Researcher: The target is an archaeal CRM domain-containing protein: MVAELLVEARLLTEVIRISRHIPKGILKQAKDSSLPVTIRIGKGGVTEQVLVELREQLGKRGLVKLKANRGLLSNSEERSTCFDGLAQDSDSVLVHSIGNVAVFWLS

The starting binder is a nanobody, numbered sequentially along its chain: QVQLVESGGGLVQSGDSLRLSCTASGRSISSYIMGWYRQAPGKRRELVADIRLGGRTNYADSVKGRFTISRDNTKDTVYLQMNSLKPEDTAVYYCNARSYVSPRDYWGKGTQVTVSS

Folding the sequences together gives this model.
């Protein structure tokens, strides 16, 4: 069931973050307003280049803040689908999200 | 709206190879996660393989090492190369497309694969 997989993926991400020793400092940095957005997703949506860029920045910095432009994601379900998919396909952990902004961490 | 048309199914002997194709129309597949599912009589539809943006692939355990999914975005086509076919691979094979930004899945009508012993 797709809906069950999405719910379990969100629960698994939270459990993985807790059980995978996510440093409290990483969580604090992810929520810090001074962390700059370095990737934006525009009208073209999630493309191969977005995933390549996310993986490259994660490799260099470990912690990456991404923003989906206004109008791309219509509701919280679409935002969760998108950000969980990005984390899965970049082999990273979604450590924080609010509105159209998400922060990914390469543990 | 995306329409998906599968082709390449048929009747083959155990041990044979077969290549399925799925051609999309309506939109480019370049931003979609493309997949193959199958449904045998009396069983639930199951994932066979999918291919994500960037080329990452995932396979059901029962087909690993025998089946290969690939995509050609310039032709809006996804393929399933099926080698060393077994009678238990007999099923209707369905093409699937899903995106990161919409909950809507698209499905083809399916193509029958029958593997005789």
């Amino acid at each position: 069931m797709v809906a069950e997989l999405l719910v379990e993926a969100r629960l698994l991400t939270e459990v993985i973050r807790i059980s995978r020793h996510i440093p409290k400092g990483i969580l604090k940095q992810a929520k810090d307003s001074s962390l700059p957005v370095t990737i934006r997703i525009g009208k073209g949506g999630v493309t191969e280049q977005v995933l390549v860029e996310l993986r490259e920045q994660l490799g260099k910095r470990g912690l990456v803040k991404l923003k989906a432009n206004r109008g791309l994601l219509s509701n919280s379900e679409e935002r969760s689908t998108c950000f969980d998919g990005l984390a899965q396909d970049s082999d990273s952990v979604l450590v924080h999200s609010i509105g159209n902004v998400a922060v990914f961490w390469l543990s | 709206q995306v329409q998906l048309v599968e082709s390449g199914g048929g009747l083959v002997q155990s041990g044979d190879s077969l290549r399925l194709s799925c051609t999309a129309s309506g939109r480019s597949i370049s931003s979609y996660i493309m997949g193959w599912y199958r449904q045998a009589p009396g069983k639930r539809r199951e994932l066979v393989a999918d291919i994500r943006l960037g080329g990452r692939t995932n396979y059901a355990d029962s087909v690993k090492g025998r089946f290969t999914i690939s995509r050609d975005n310039t032709k809006d086509t996804v393929y399933l190369q099926m080698n060393s076919l077994k009678p238990e691979d007999t099923a209707v094979y369905y093409c699937n497309a899903r995106s990161y930004v919409s909950p809507r899945d698209y499905w083809g009508k399916g193509t029958q694969v029958t593997v005789s012993s």

How does it sit?

Modeller: Every structure and binding verdict here is computed, not measured. In CDR2, binder R52 forms a salt bridge with target D89, and L53 packs against target V46, T47 and L51. Binder R56 pairs with target D91 but lies near the like charge of target R55. In CDR3, Y100 rests on target V46, G85 and D89, hydrogen bonding to D89, while V101 meets target L72 and L73.

Researcher: What happens with R to E at position 52 and V to F at position 101?

Modeller: The pair is predicted to weaken binding, and no reliable pose emerges. Glutamate would repel target D89 where arginine attracted it, and phenylalanine may crowd target L72 and L73. Either could be responsible.

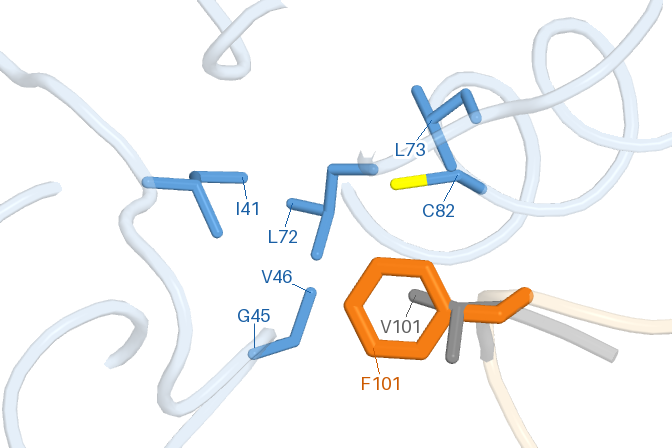
V to F at position 101 near target V46, L72 and L73, with the old side chain gray, the new one orange and target residues blue. Here and below, any dashes link polar atoms that lie close in one sampled model; some don't hold up in repeat predictions, and the text doesn't count them.

Researcher: And V to N at position 101 alone?

Modeller: Predicted affinity is essentially unchanged. Asparagine gives up the packing on target L72 and L73 and only grazes its surroundings, while binder R52 gains contact with target Q88. Valine's hydrophobic contact seems dispensable.

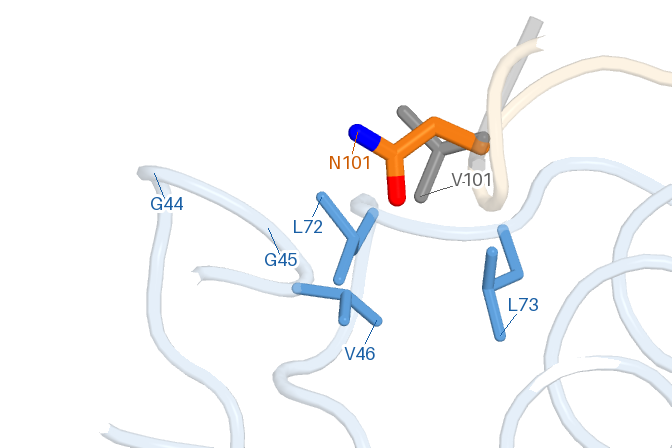
V to N at position 101, with target G44, G45, V46, L72 and L73.

Researcher: What about G to D at position 54, in CDR2?

Modeller: That is predicted to strengthen binding, and the variant becomes the current lead. Glycine merely brushed target E48, whereas aspartate forms a salt bridge with target R55, plausibly easing its repulsion of binder R56. Binder L53 also gains packing on target E48, Y100 reaches target C82, and R56 hydrogen bonds to the target's D89 backbone.

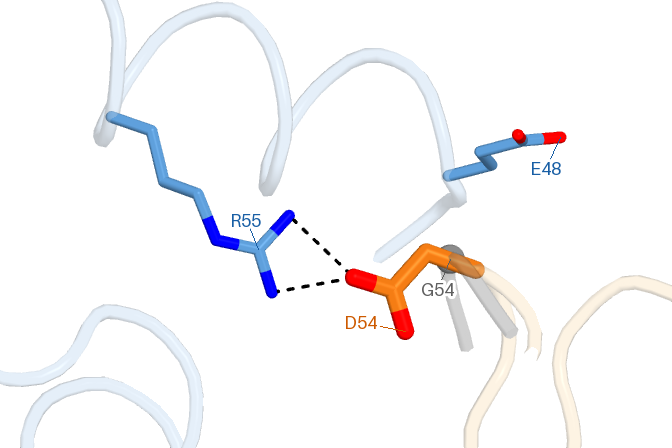
G to D at position 54, with target E48 and R55.

Researcher: From there, V to A at position 101 with S to T at position 102?

Modeller: Predicted affinity is lower. Alanine loses the packing on target L72 and L73, and threonine only skims target E78 and T81, little more than serine did. Since asparagine lost that packing harmlessly, the contacts don't fully explain this.

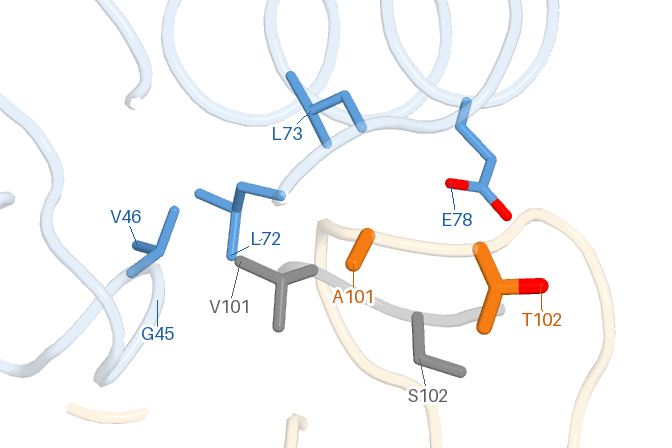
V to A at position 101 and S to T at position 102, with target L72, L73 and E78.

Researcher: How about L to F at position 53 and V to L at position 101?

Modeller: Together they are predicted to weaken binding greatly, leaving the pose uncertain. Binder L53 lay against target V46, T47 and E48, and V101 against L72 and L73. Both replacements are hydrophobic but larger, so crowding at either site is possible.

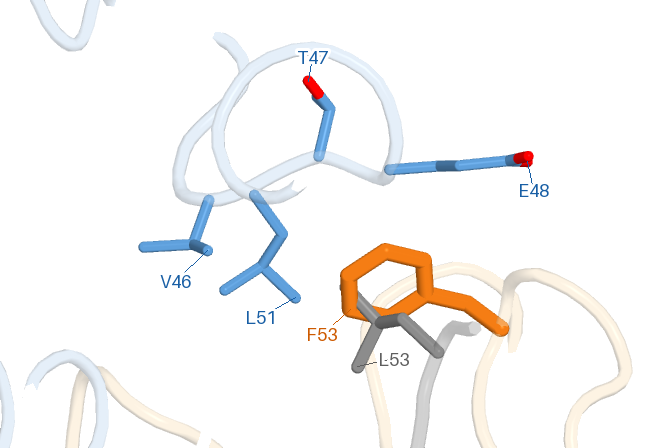
L to F at position 53, with target V46, T47, E48 and L51.

Researcher: What does R to Q at position 56 do?

Modeller: It lowers predicted affinity. Glutamine removes the like-charge encounter with target R55, hydrogen bonds to it instead, and keeps the bond to the target's D89 backbone. But the salt bridge with target D91 disappears, which suggests it is worth more than the repulsion costs.

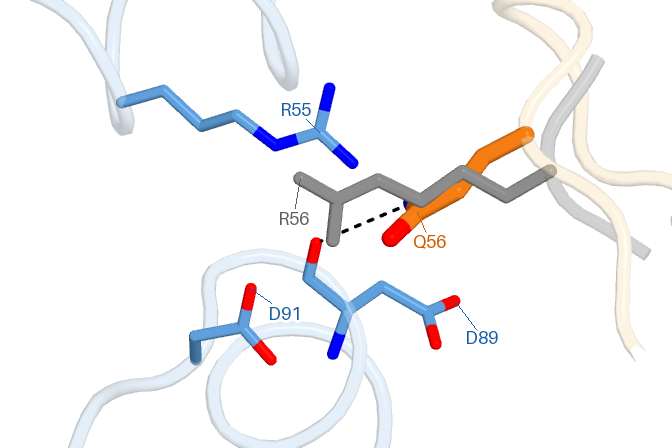
R to Q at position 56, with target R55, D89 and D91.

Researcher: And R to H at position 52 with S to F at position 102?

Modeller: Predicted affinity is far lower, with no dependable placement. Histidine is shorter and mostly neutral, a poor substitute in the salt bridge with target D89. Phenylalanine also adds bulk where serine hardly met target E78, so the cause is unresolved.

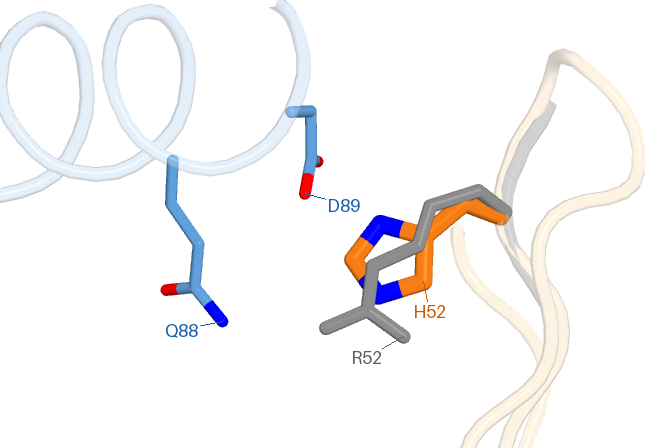
R to H at position 52, overlaid on the earlier pose, with target Q88 and D89.

Researcher: What about R to A at position 52 by itself?

Modeller: That alone is predicted to weaken binding sharply, and the model cannot settle on a pose. Alanine offers neither charge nor reach for target D89. This isolates binder R52 as important, consistent with the glutamate and histidine variants.

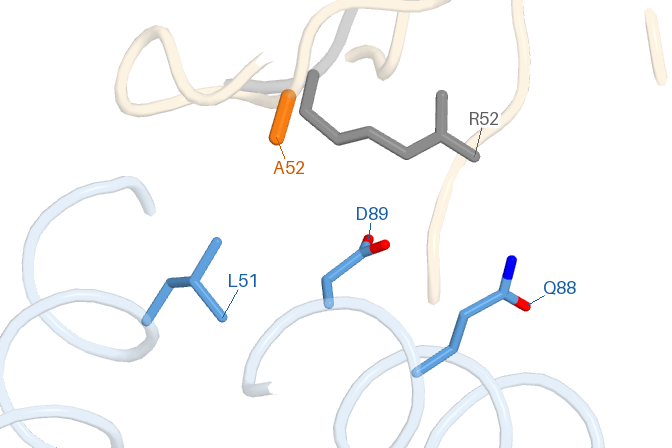
R to A at position 52, with target L51, Q88 and D89.

Researcher: Suppose we take D to G at position 54 and S to D at position 102?

Modeller: Predicted affinity is lower. The salt bridge with target R55 goes, as does packing by binder L53 on target E48 and by Y100 on target C82. Binder D102 finds no steady partner and may be repelled by target E78. Undoing the earlier gain is a likely contributor.

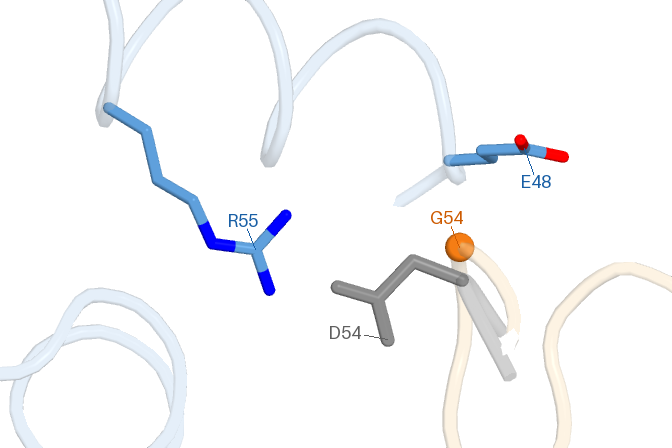
D to G at position 54, with target E48 and R55.

Researcher: And Y to E at position 100 with S to D at position 102?

Modeller: This variant is predicted to weaken binding severely and has no trustworthy pose. Tyrosine covered target V46, C82 and G85 and hydrogen bonded to D89. The changes remove that ring and bring negative charges toward target E78 and D89, probably a poor match.

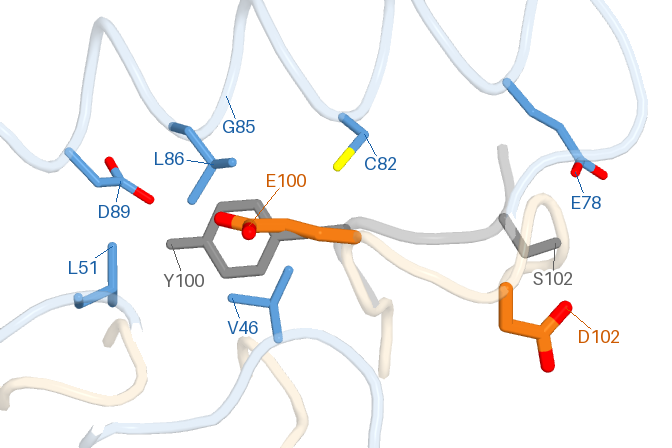
Y to E at position 100 and S to D at position 102, overlaid on the earlier pose, with target V46, E78, C82, G85 and D89.

Researcher: What about I to P at position 33, in CDR1, with V to A at position 101?

Modeller: They are predicted to strengthen binding greatly, making this the current lead, with D54 retained. Proline, like isoleucine, only grazes target D89, and alanine leaves target L72 and L73, just brushing E78. But the pose shifts. Binder R52 moves its salt bridge from target D89 to D91 and hydrogen bonds to the D89 backbone, while binder R98, in CDR3, now pairs with D89. Binder Y100 trades packing on target C82 for a backbone hydrogen bond to it.

Proline's rigidity or alanine's small size may permit this seating. Neither is isolated, and A101 also appeared in a variant with lower predicted affinity.

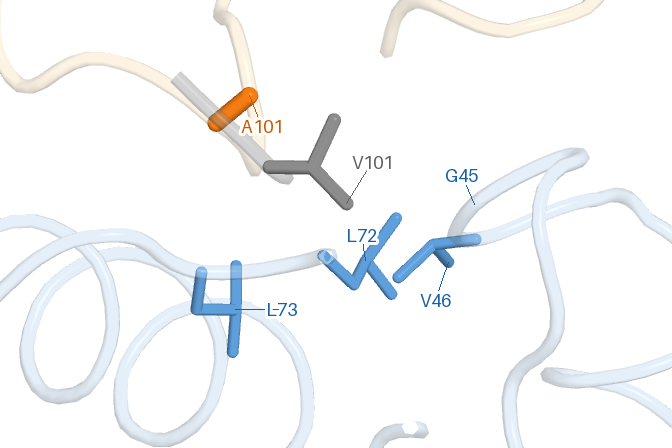
V to A at position 101, with target G45, V46, L72 and L73.

Researcher: On that lead, R to Y at position 98 and Y to S at position 100?

Modeller: Predicted affinity falls a long way, and the pose becomes unreliable. Tyrosine cannot replace the salt bridge to target D89, and serine is probably too small to cover target V46, G85 and L86.

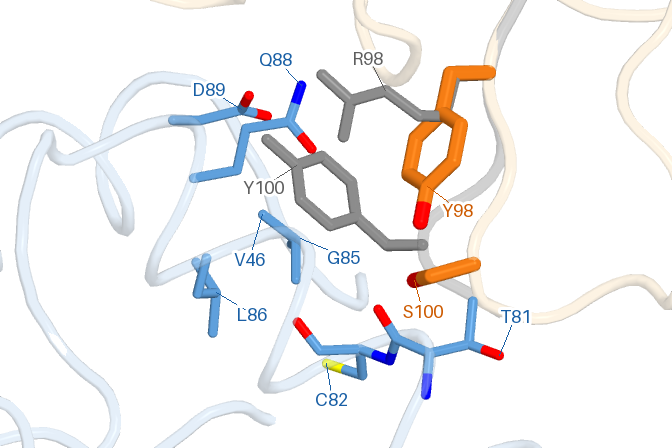
R to Y at position 98 and Y to S at position 100, overlaid on the earlier pose, with target V46, G85, L86 and D89.

Researcher: And S to L at position 31, in CDR1, with D to G at position 54?

Modeller: Predicted affinity is much lower, without a convincing pose. Glycine forfeits the salt bridge with target R55 and the packing aspartate now has on target L51. Leucine may also be too large where serine just brushed target V46.

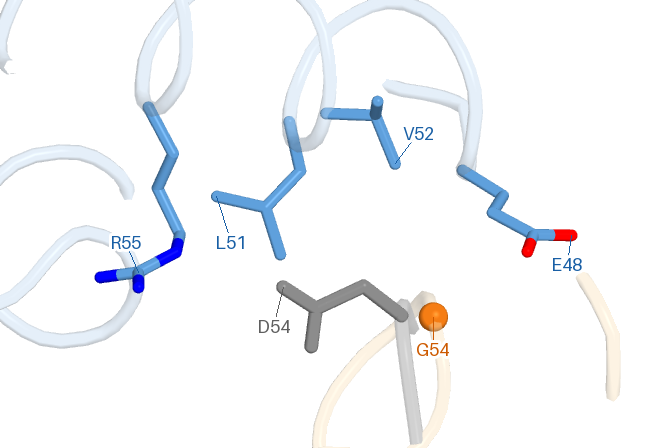
D to G at position 54, overlaid on the earlier pose, with target E48, L51, V52 and R55.

Researcher: What about R to Y at position 98 with Y to H at position 100?

Modeller: The combination is predicted to weaken binding greatly, with no clear placement. Histidine keeps a ring, though a smaller, more polar one, for target V46, G85 and L86. With the charge facing target D89 also gone, histidine can't be judged separately.

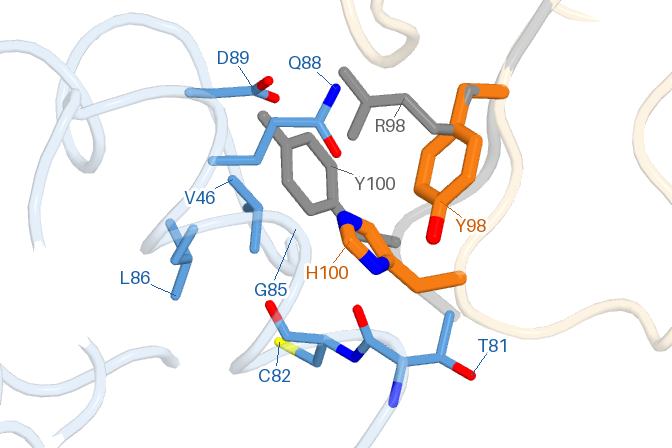
R to Y at position 98 and Y to H at position 100, overlaid on the earlier pose, with target V46, G85, L86 and D89.

Researcher: How do L to R at position 53 and R to L at position 56 fare?

Modeller: Predicted affinity drops steeply, and the pose is undetermined. The swap puts a charge where leucine packed on target V46, T47 and E48, and a hydrocarbon where arginine bonded to target D89 and D91. Both look mismatched.

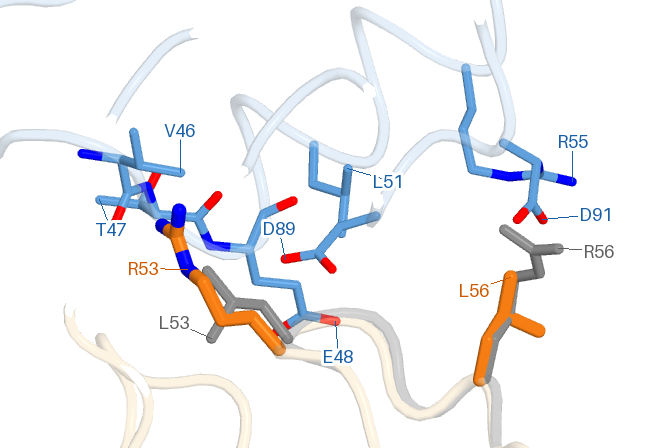
L to R at position 53 and R to L at position 56, overlaid on the earlier pose, with target V46, T47, D89 and D91.

Researcher: And R to W at position 56 with Y to Q at position 100?

Modeller: Predicted affinity is far lower, and no pose stands out. Tryptophan cannot form a salt bridge with target D91, and glutamine lacks the flat ring that lay over target V46, G85 and L86. Their shares are unknown.

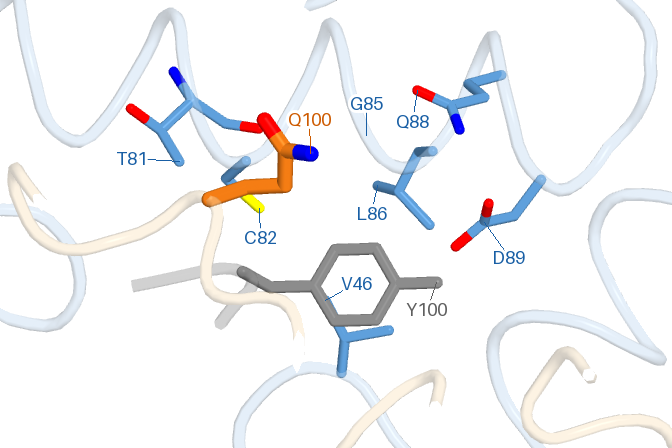
Y to Q at position 100, overlaid on the earlier pose, with target V46, G85, L86 and D89.

Researcher: Which design comes out best overall?

Modeller: The one carrying P33, D54 and A101, with a confidently modelled interface and far higher predicted affinity than the start: QVQLVESGGGLVQSGDSLRLSCTASGRSISSYPMGWYRQAPGKRRELVADIRLDGRTNYADSVKGRFTISRDNTKDTVYLQMNSLKPEDTAVYYCNARSYASPRDYWGKGTQVTVSS

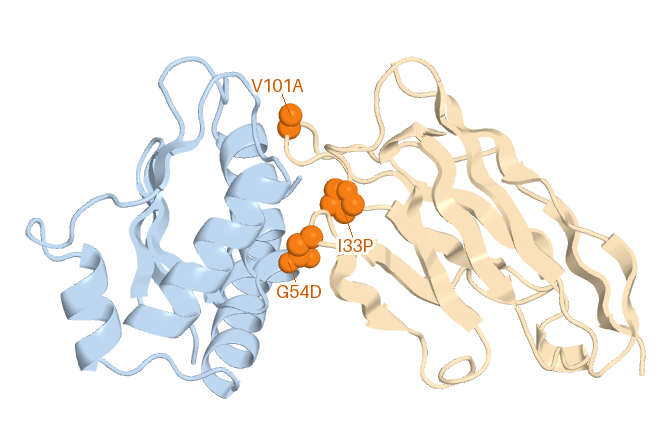
The final complex, target pale blue and binder pale orange, with side chains that differ from the start as orange spheres.

Researcher: So what does this target want from a binder?

Modeller: The predictions favor complementary charges beside a packed patch. Binder arginines at 52, 56 and 98 serve target D89, at a helix end, and D91, in the following loop, while aspartate at 54 answers target R55. Single changes support positions 52, 54 and 56 most directly. Binder L53 covers the target's V46 to E48 stretch, Y100 lies across V46 and the helix bearing G85 and L86, and P103 rests on target E77. Binder P33 and A101 are favored as a pair, despite making little contact.

Avoid removing those charges or the tyrosine ring, and be wary of extra bulk at 53 or 101 and acidic residues at 100 or 102, though the evidence beyond those single changes comes only from paired ones.